Sequence changes in a minibinder against a Clostridium ljungdahlii Y-domain protein

The surface covered by the binder ran from an exposed strand edge, across a patch of aliphatic and aromatic side chains, to a pair of neighbouring loops. It belonged to the two component regulator three Y domain-containing protein of Clostridium ljungdahlii, of which this sequence may be a single domain.

Target: MTPKCAGEYEIDIYARNLSSTKNYDAKKQVRFMVAEAPPINNCRINTESKTFKCNEAVNFTVGCEGGKDIVYEFYLMEKGEWKVIQKYSKKNYYTFIPFTKGYYKLLALCKSSFSKLTYEDYHIVEIEVNE

Starting binder: GFEIKIRVRGLSHRMLKQLAGMLEISYELQGYPPIEVTVKDGIIEFVFRLKLTKKELEEFVSKSIKLTKELATVVINRNQ

Computed backbone of the complex, before any changes:
Amino acid sequence: MTPKCAGEYEIDIYARNLSSTKNYDAKKQVRFMVAEAPPINNCRINTESKTFKCNEAVNFTVGCEGGKDIVYEFYLMEKGEWKVIQKYSKKNYYTFIPFTKGYYKLLALCKSSFSKLTYEDYHIVEIEVNE
Amino acid sequence: GFEIKIRVRGLSHRMLKQLAGMLEISYELQGYPPIEVTVKDGIIEFVFRLKLTKKELEEFVSKSIKLTKELATVVINRNQ
């Protein structure tokens, strides 16, 4: 087992009340180490098209490489706001039916089911919905 | 409201760009999009202007540290 580098990774956080005349009111500095983990790669959303009509089903699947027992969480952006449409599960596909024209974004997050991370890889695609 | 700046260093430029992208996704999903994101001179800088209570600010800071450590772990392991 090879030791991992420590102390070279650094986070600085500065906070200031907007009414303050100071450069910052509070500062926090954290140094951290990174643990080794097998990677997940190449998360990809697959759809039949990038353009759909209102009231037409949008079907997508998601795949990735590597990892073990992969789980997927899906989000849909509608009018600038992300909404979760599937919380983490093994289901690697989803269908929704848009009723309003416009641009939507699909976001897929993936991770190993045993992982405590928020996600390990992601992919975003944009689709256009026409009347 | 508060201005918050988060700076991350210690990774290569390529890794910092990957990490910045992943962090940005996470902040958008939390409903706290940054007003500025830069990757320059070996540093990611995120700038936020958020209407938070003092307690919510402390939670935001704590969560940001945890999130950054987690995503940095992913980025570093992907680039070995």
């Amino acid at each position: 087992m090879t030791p991992k580098c420590a102390g070279e990774y650094e986070i600085d956080i500065y906070a200031r009340n907007l009414s303050s005349t100071k450069n910052y009111d509070a500062k926090k500095q954290v140094r951290f180490m990174v643990a080794e983990a097998p990677p997940i790669n190449n998360c990809r959303i697959n759809t039949e098209s990038k353009t759909f009509k209102c009231n037409e089903a949008v079907n997508f699947t998601v795949g990735c490489e590597g990892g073990k027992d992969i789980v997927y969480e899906f989000y849909l952006m509608e009018k600038g706001e992300w909404k979760v449409i599937q919380k983490y599960s093994k289901k690697n596909y989803y269908t929704f039916i848009p009723f309003t024209k416009g641009y939507y974004k699909l976001l897929a997050l993936c991770k190993s089911s045993f992982s405590k991370l928020t996600y390990e890889d992601y992919h975003i695609v944009e689709i256009e919905v026409n009347e | 409201g508060f201005e918050i700046k988060i700076r991350v260093r210690g990774l290569s430029h390529r890794m910092l760009k990957q990490l910045a992208g992943m962090l940005e996704i996470s902040y958008e999903l939390q409903g706290y999009p940054p007003i500025e994101v830069t990757v320059k001179d070996g540093i990611i800088e995120f700038v936020f202007r958020l209407k938070l209570t003092k307690k919510e600010l402390e939670e935001f800071v704590s969560k940001s540290i945890k999130l950054t450590k987690e995503l940095a772990t992913v980025v570093i392991n992907r680039n070995q």

In this 80-residue design, the first strand paired with target residues Glu10 to Leu18. The first helix lay against target Trp82, Leu107, Tyr119 and Tyr122, while the second ran past target Ile13 and Val34 towards Asp121. All structures and outcomes here were computed, not measured. Each variant was built on, and compared with, the best design so far, called the baseline.

1. The substitution p.Ser12Thr altered a binder loop residue with no persistent target contact. Predicted affinity was essentially unchanged, and the baseline stood. Threonine also stayed clear of the target, and a new hydrogen bond from binder Glu70 to the backbone of target Thr118 brought no evident benefit.

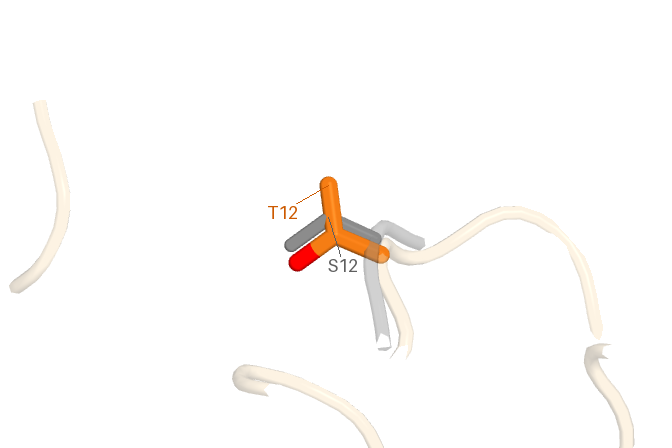
The site of p.Ser12Thr, with the old side chain gray and the new one orange; target residues would be blue, but none is close enough to draw. Here and below, any dashes link polar atoms that lie close in one sampled model; the discussion ignores those that don't recur across predictions.

2. This variant combined p.Phe46His, in the binder's third strand, with p.Leu50Pro, in the following loop; neither original residue engaged the target. Computed binding went up, and both were carried forward. The new residues made no lasting contact either, although binder Ile4 replaced Leu57 against target Ala15. Proline may have stiffened the loop, but the gain cannot be assigned to either substitution.

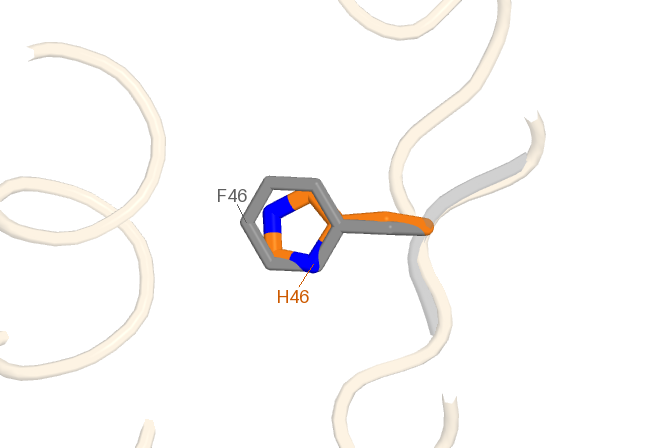
The site of p.Phe46His, with no target residue near enough to show.

3. In the second helix, p.Thr73Leu was paired with p.Arg78His. Thr73 had rested on target Val34, while Arg78 formed a salt bridge with target Asp121 and hydrogen bonds to the backbones of Ile40 and Glu120. The modelled interaction got much weaker. Leucine met target Ala37, Pro38 and Leu117 instead, and binder Asn77 lost its hydrogen bonds to the target backbone. Histidine, shorter and mostly neutral, kept only a hydrogen bond and close contact with Asp121. Either change could have disrupted this polar network.

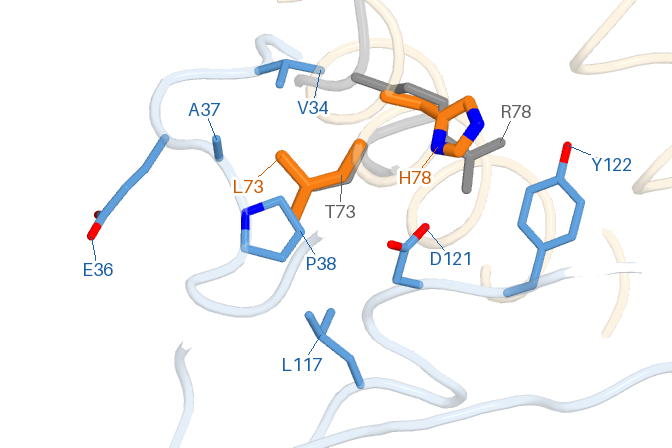
Substitutions p.Arg78His and p.Thr73Leu near target Val34, Ala37, Leu117 and Asp121, with the old binder laid onto the new pose.

4. The substitution p.Ser12Thr was tried on the updated baseline, where the serine still lay away from the target. Computed binding held level, and it was not kept. The added methyl group apparently had nothing on the target to meet.

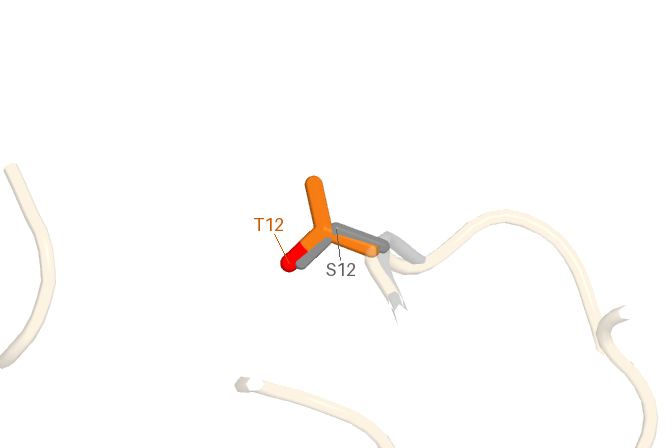
The site of p.Ser12Thr, without any target residue in drawing range.

5. With p.Arg49Lys, the variant altered a binder loop arginine that touched target Leu18 and sat near the like-charged target Arg16. There was no clear predicted gain or loss, so arginine stayed. Lysine only grazed Leu18, and the salt bridge from binder Arg9 to target Glu10 disappeared. Less repulsion may have offset the lost contacts.

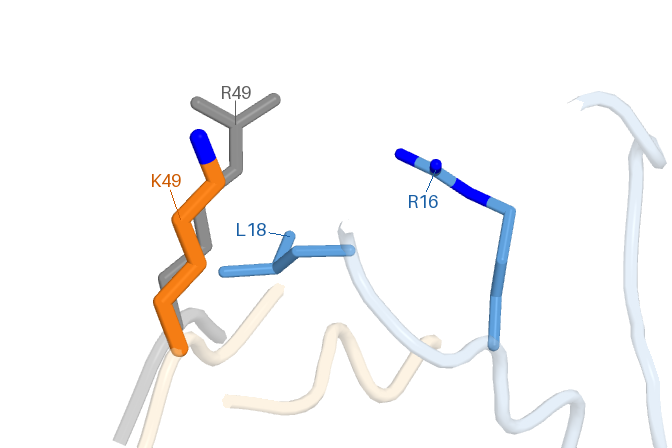
Substitution p.Arg49Lys beside target Arg16 and Leu18.

6. In the first helix, p.Ser26Tyr replaced a small residue that brushed target Tyr119. It was predicted to diminish binding and was dropped. The tyrosine found no stable partner on the target. Its ring may have been hard to accommodate, though the contacts offered no clear explanation.

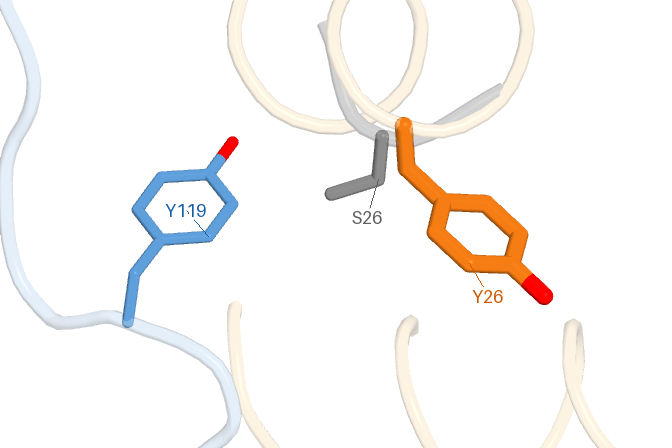
Substitution p.Ser26Tyr next to target Tyr119.

7. Here p.Ser12Thr was joined by p.Arg14Asn, at the start of the first helix; neither original side chain had a regular target partner. The modelled interaction was about as strong as before, leaving the baseline in place. Both replacements stayed off the interface, suggesting that the charge at binder position 14 mattered little.

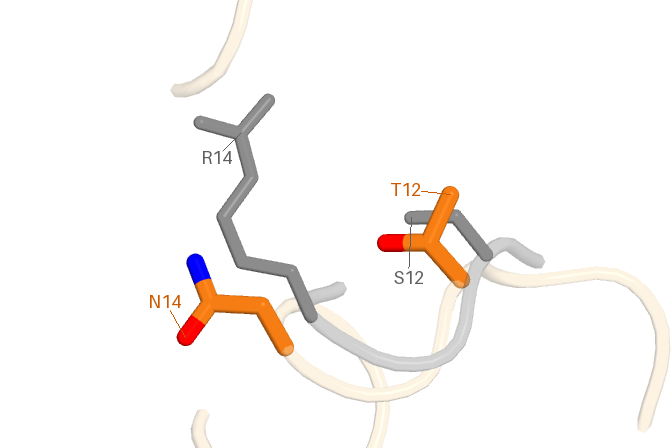
Substitutions p.Ser12Thr and p.Arg14Asn, with no target residue close enough to appear.

8. The substitutions p.Glu3Asp and p.Met22Tyr were made together. Binder Glu3 had paired with target Arg16 through both backbone and salt bridge, while Met22 lay against target Tyr119 and Tyr122, its backbone hydrogen-bonded to Tyr119. The result was a large predicted loss, and the binder could not be placed reliably. Aspartate may have been too short for the salt bridge, or tyrosine too rigid beside two target rings; the variant could not distinguish these possibilities.

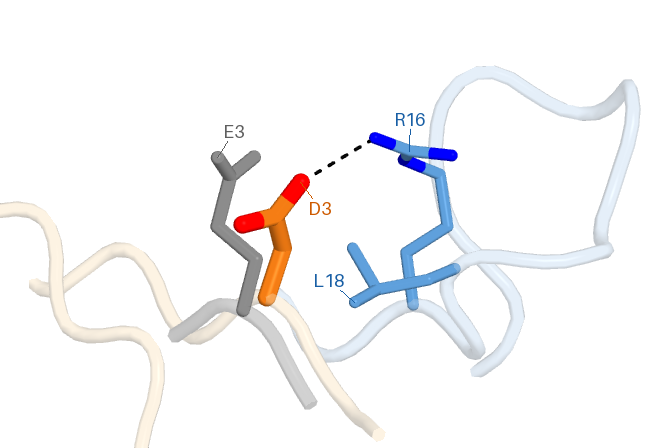
Substitution p.Glu3Asp with target Arg16 and Leu18.

9. This variant carried p.Gly21Phe and p.Thr73Met. Binder Gly21 had only skimmed target Tyr122, and Thr73 sat on target Val34. Predicted affinity was lower, and neither was retained. Phenylalanine reached Tyr122, but binder Ile25 lost target Leu107, and methionine traded Val34 for glancing contacts with target Ala37 and Leu117. Added bulk at either site may have disturbed the existing fit.

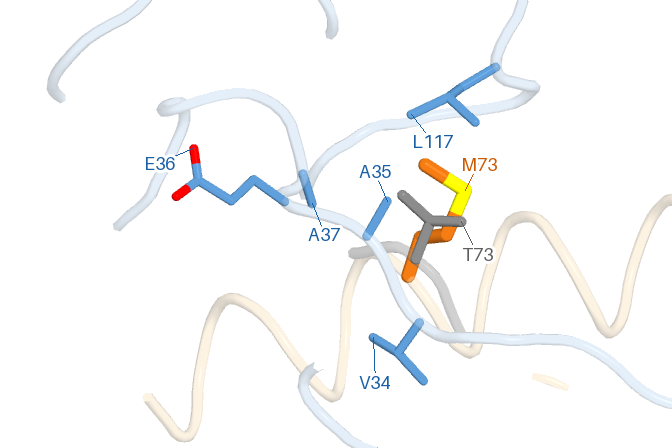
Substitution p.Thr73Met among target Val34, Ala37 and Leu117.

10. The substitution p.Glu45Arg reversed a charge in the binder's third strand, where glutamate had made no sustained target contact. Computed binding rose sharply, and this became the baseline. Arginine itself merely brushed target Leu18. Elsewhere, binder Glu3, Val8 and Lys51 gained contacts with target Leu18, Ile11 and Asn17 respectively, and binder Arg49 no longer sat near target Arg16, although side-chain contacts with target Tyr14 were lost. The benefit was probably indirect, perhaps a resettling of the binder's sheet against the target strand.

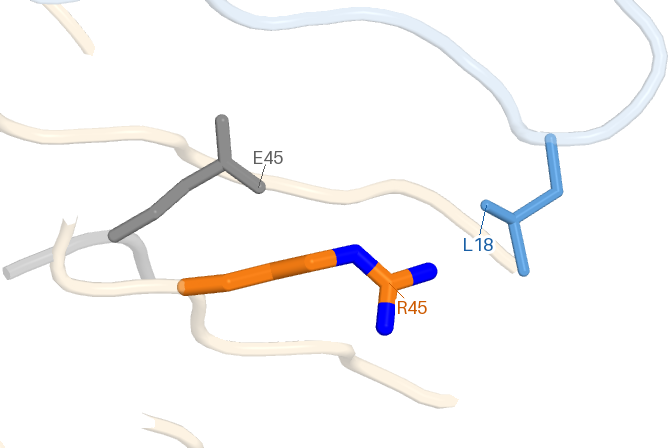
Substitution p.Glu45Arg near target Leu18.

11. Next came p.Phe2Ile with p.Asn77Asp. Binder Phe2 had leaned on target Asn17, and Asn77 hydrogen-bonded to the backbones of target Ala35 and Ala37. The pair was predicted to diminish binding greatly. Isoleucine preserved the Asn17 contact, but aspartate lost both hydrogen bonds, and binder Glu28 lost its bond to target Trp82. Aspartate's side chain cannot donate to backbone carbonyls, making it the likelier cause, though it was not tested alone.

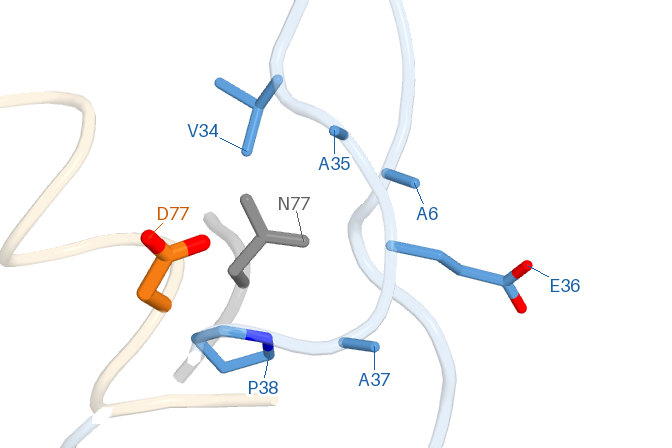
Substitution p.Asn77Asp by the target stretch from Val34 to Pro38.

12. The single substitution p.Thr73Trp replaced a threonine that, in this baseline, only lightly touched target Phe32 and Val34. Predicted affinity fell steeply. Yet tryptophan contacted target Val34, Ala37, Pro39 and Leu117 and hydrogen-bonded to the Ala35 backbone. More contact evidently did not mean a better fit. Since the leucine and methionine variants also brought predicted losses, a large side chain here may unsettle the helix's seating between the target loops.

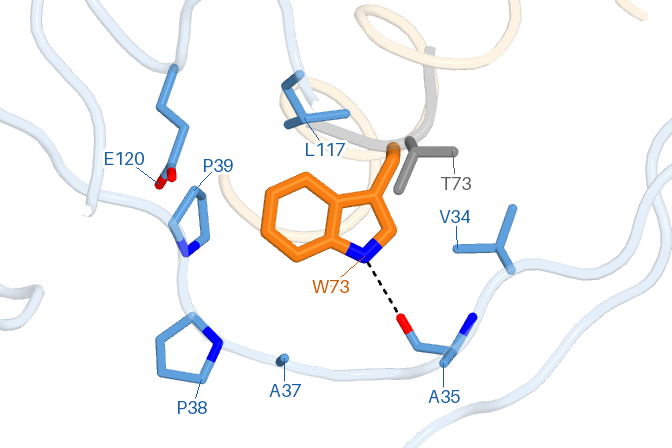
Substitution p.Thr73Trp amid target Val34, Ala35, Ala37, Pro39 and Leu117.

13. In this variant p.Phe2Tyr accompanied p.Ser62Val; Phe2 lay against target Asn17, and Ser62, in the second helix, grazed target Lys28. Computed binding hardly moved, and the baseline was retained. Tyrosine kept the Asn17 contact, as suited a similar ring, while valine had no lasting partner. Binder Arg78 lost its hydrogen bond to target Ile40 without apparent cost.

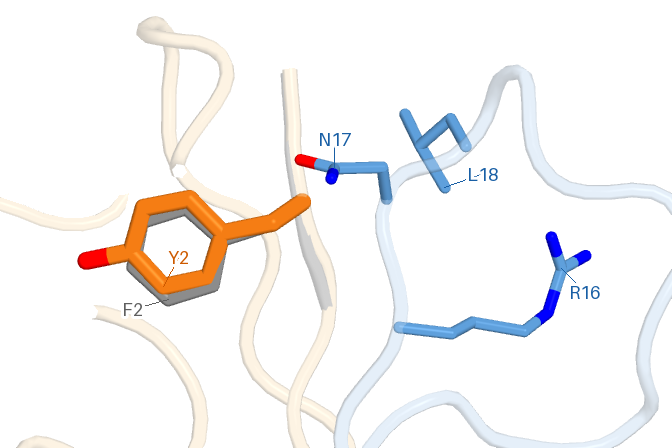
Substitution p.Phe2Tyr alongside target Arg16, Asn17 and Leu18.

14. The substitutions p.Met22Ile and p.Ala72Ser changed one residue in each helix. Met22 had engaged target Tyr119 and Tyr122, while Ala72 had marginal contact with target Phe32. The modelled interaction became far weaker. Isoleucine kept Tyr119 but lost Tyr122 and the backbone hydrogen bond, and serine made no persistent contact. The pose shifted, separating binder Arg9 from target Glu10. A branched residue may fit the tyrosines less well than flexible methionine, but the polar serine could also have contributed.

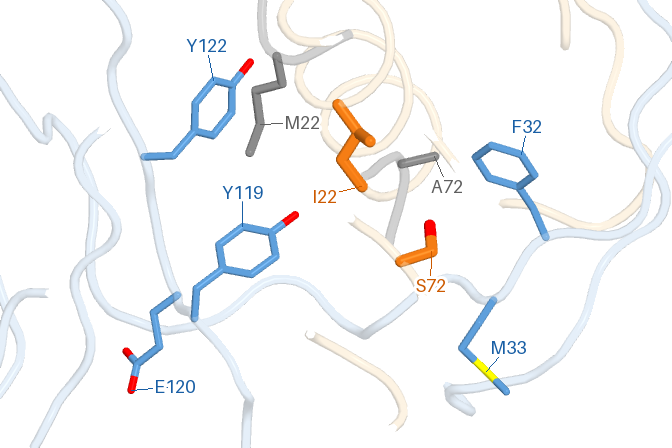
Substitutions p.Met22Ile and p.Ala72Ser with target Phe32, Tyr119 and Tyr122.

15. At the binder's N-terminus, p.Gly1Gln added a side chain to a residue whose backbone hydrogen-bonded to that of target Leu18. Predicted affinity stayed about the same, so glycine remained. Glutamine preserved the bond and also touched Leu18, an extra contact probably too exposed to matter.

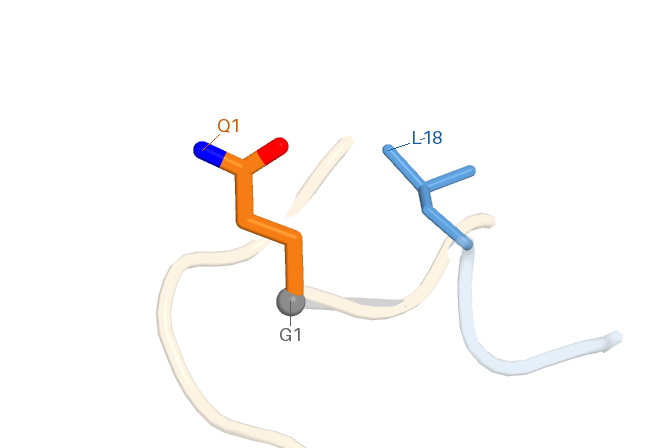
Substitution p.Gly1Gln beside target Leu18.

16. This variant joined p.Glu3Gln to p.Val74Leu. Binder Glu3 had held the salt bridge to target Arg16, and Val74 lay against target Glu120. Computed binding dropped markedly. Glutamine kept the backbone pairing but could not form the salt bridge. Leucine additionally reached target Leu117, while binder Glu70 lost its hydrogen bond to target Thr118. Lost charge, crowding or both may have been responsible.

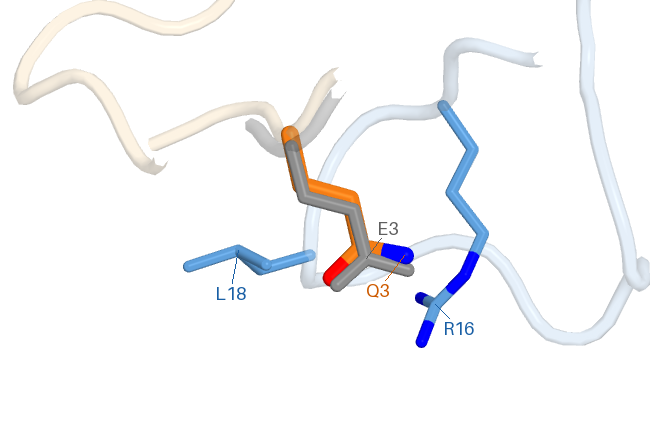
Substitution p.Glu3Gln against target Arg16 and Leu18.

The best design overall was that of variant 10, carrying p.Glu45Arg, p.Phe46His and p.Leu50Pro. Its predicted affinity was far higher than at the start, and its interface was modelled with confidence.

Final binder: GFEIKIRVRGLSHRMLKQLAGMLEISYELQGYPPIEVTVKDGIIRHVFRPKLTKKELEEFVSKSIKLTKELATVVINRNQ

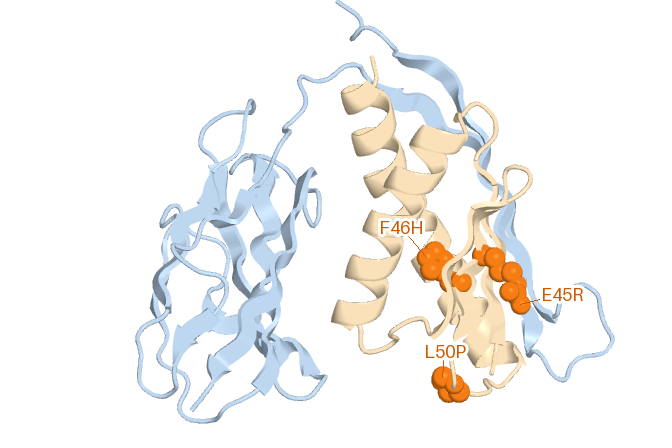
The final complex, with the target pale blue, the binder pale orange and side chains that differ from the start as orange spheres.

The predictions favored a binder whose first strand paired with the target's edge, with glutamate at binder position 3 facing target Arg16 and arginine at 9 facing target Glu10 and Asp12. In the first helix, hydrophobic Met22, Ile25 and Leu29 covered the patch formed by target Tyr75, Trp82, Leu107, Tyr119 and Tyr122. In the second, Val61, Ile65 and Ile76 supplied aliphatic contacts, while the hydrogen-bond donors Asn77 and Arg78 engaged target loop backbone and, for Arg78, Asp121. Support for keeping Glu3, Met22, Asn77 and Arg78 came from paired substitutions, so their individual importance remained uncertain.

The models also favored a small residue at binder position 73 and arginine over glutamate at 45, while the changes tried at 1, 12, 14 and 49 made little difference. They argued against bulky side chains at 26 and 73 and, less directly, against shortening or neutralizing the charged partners of target Arg16 and Asp121.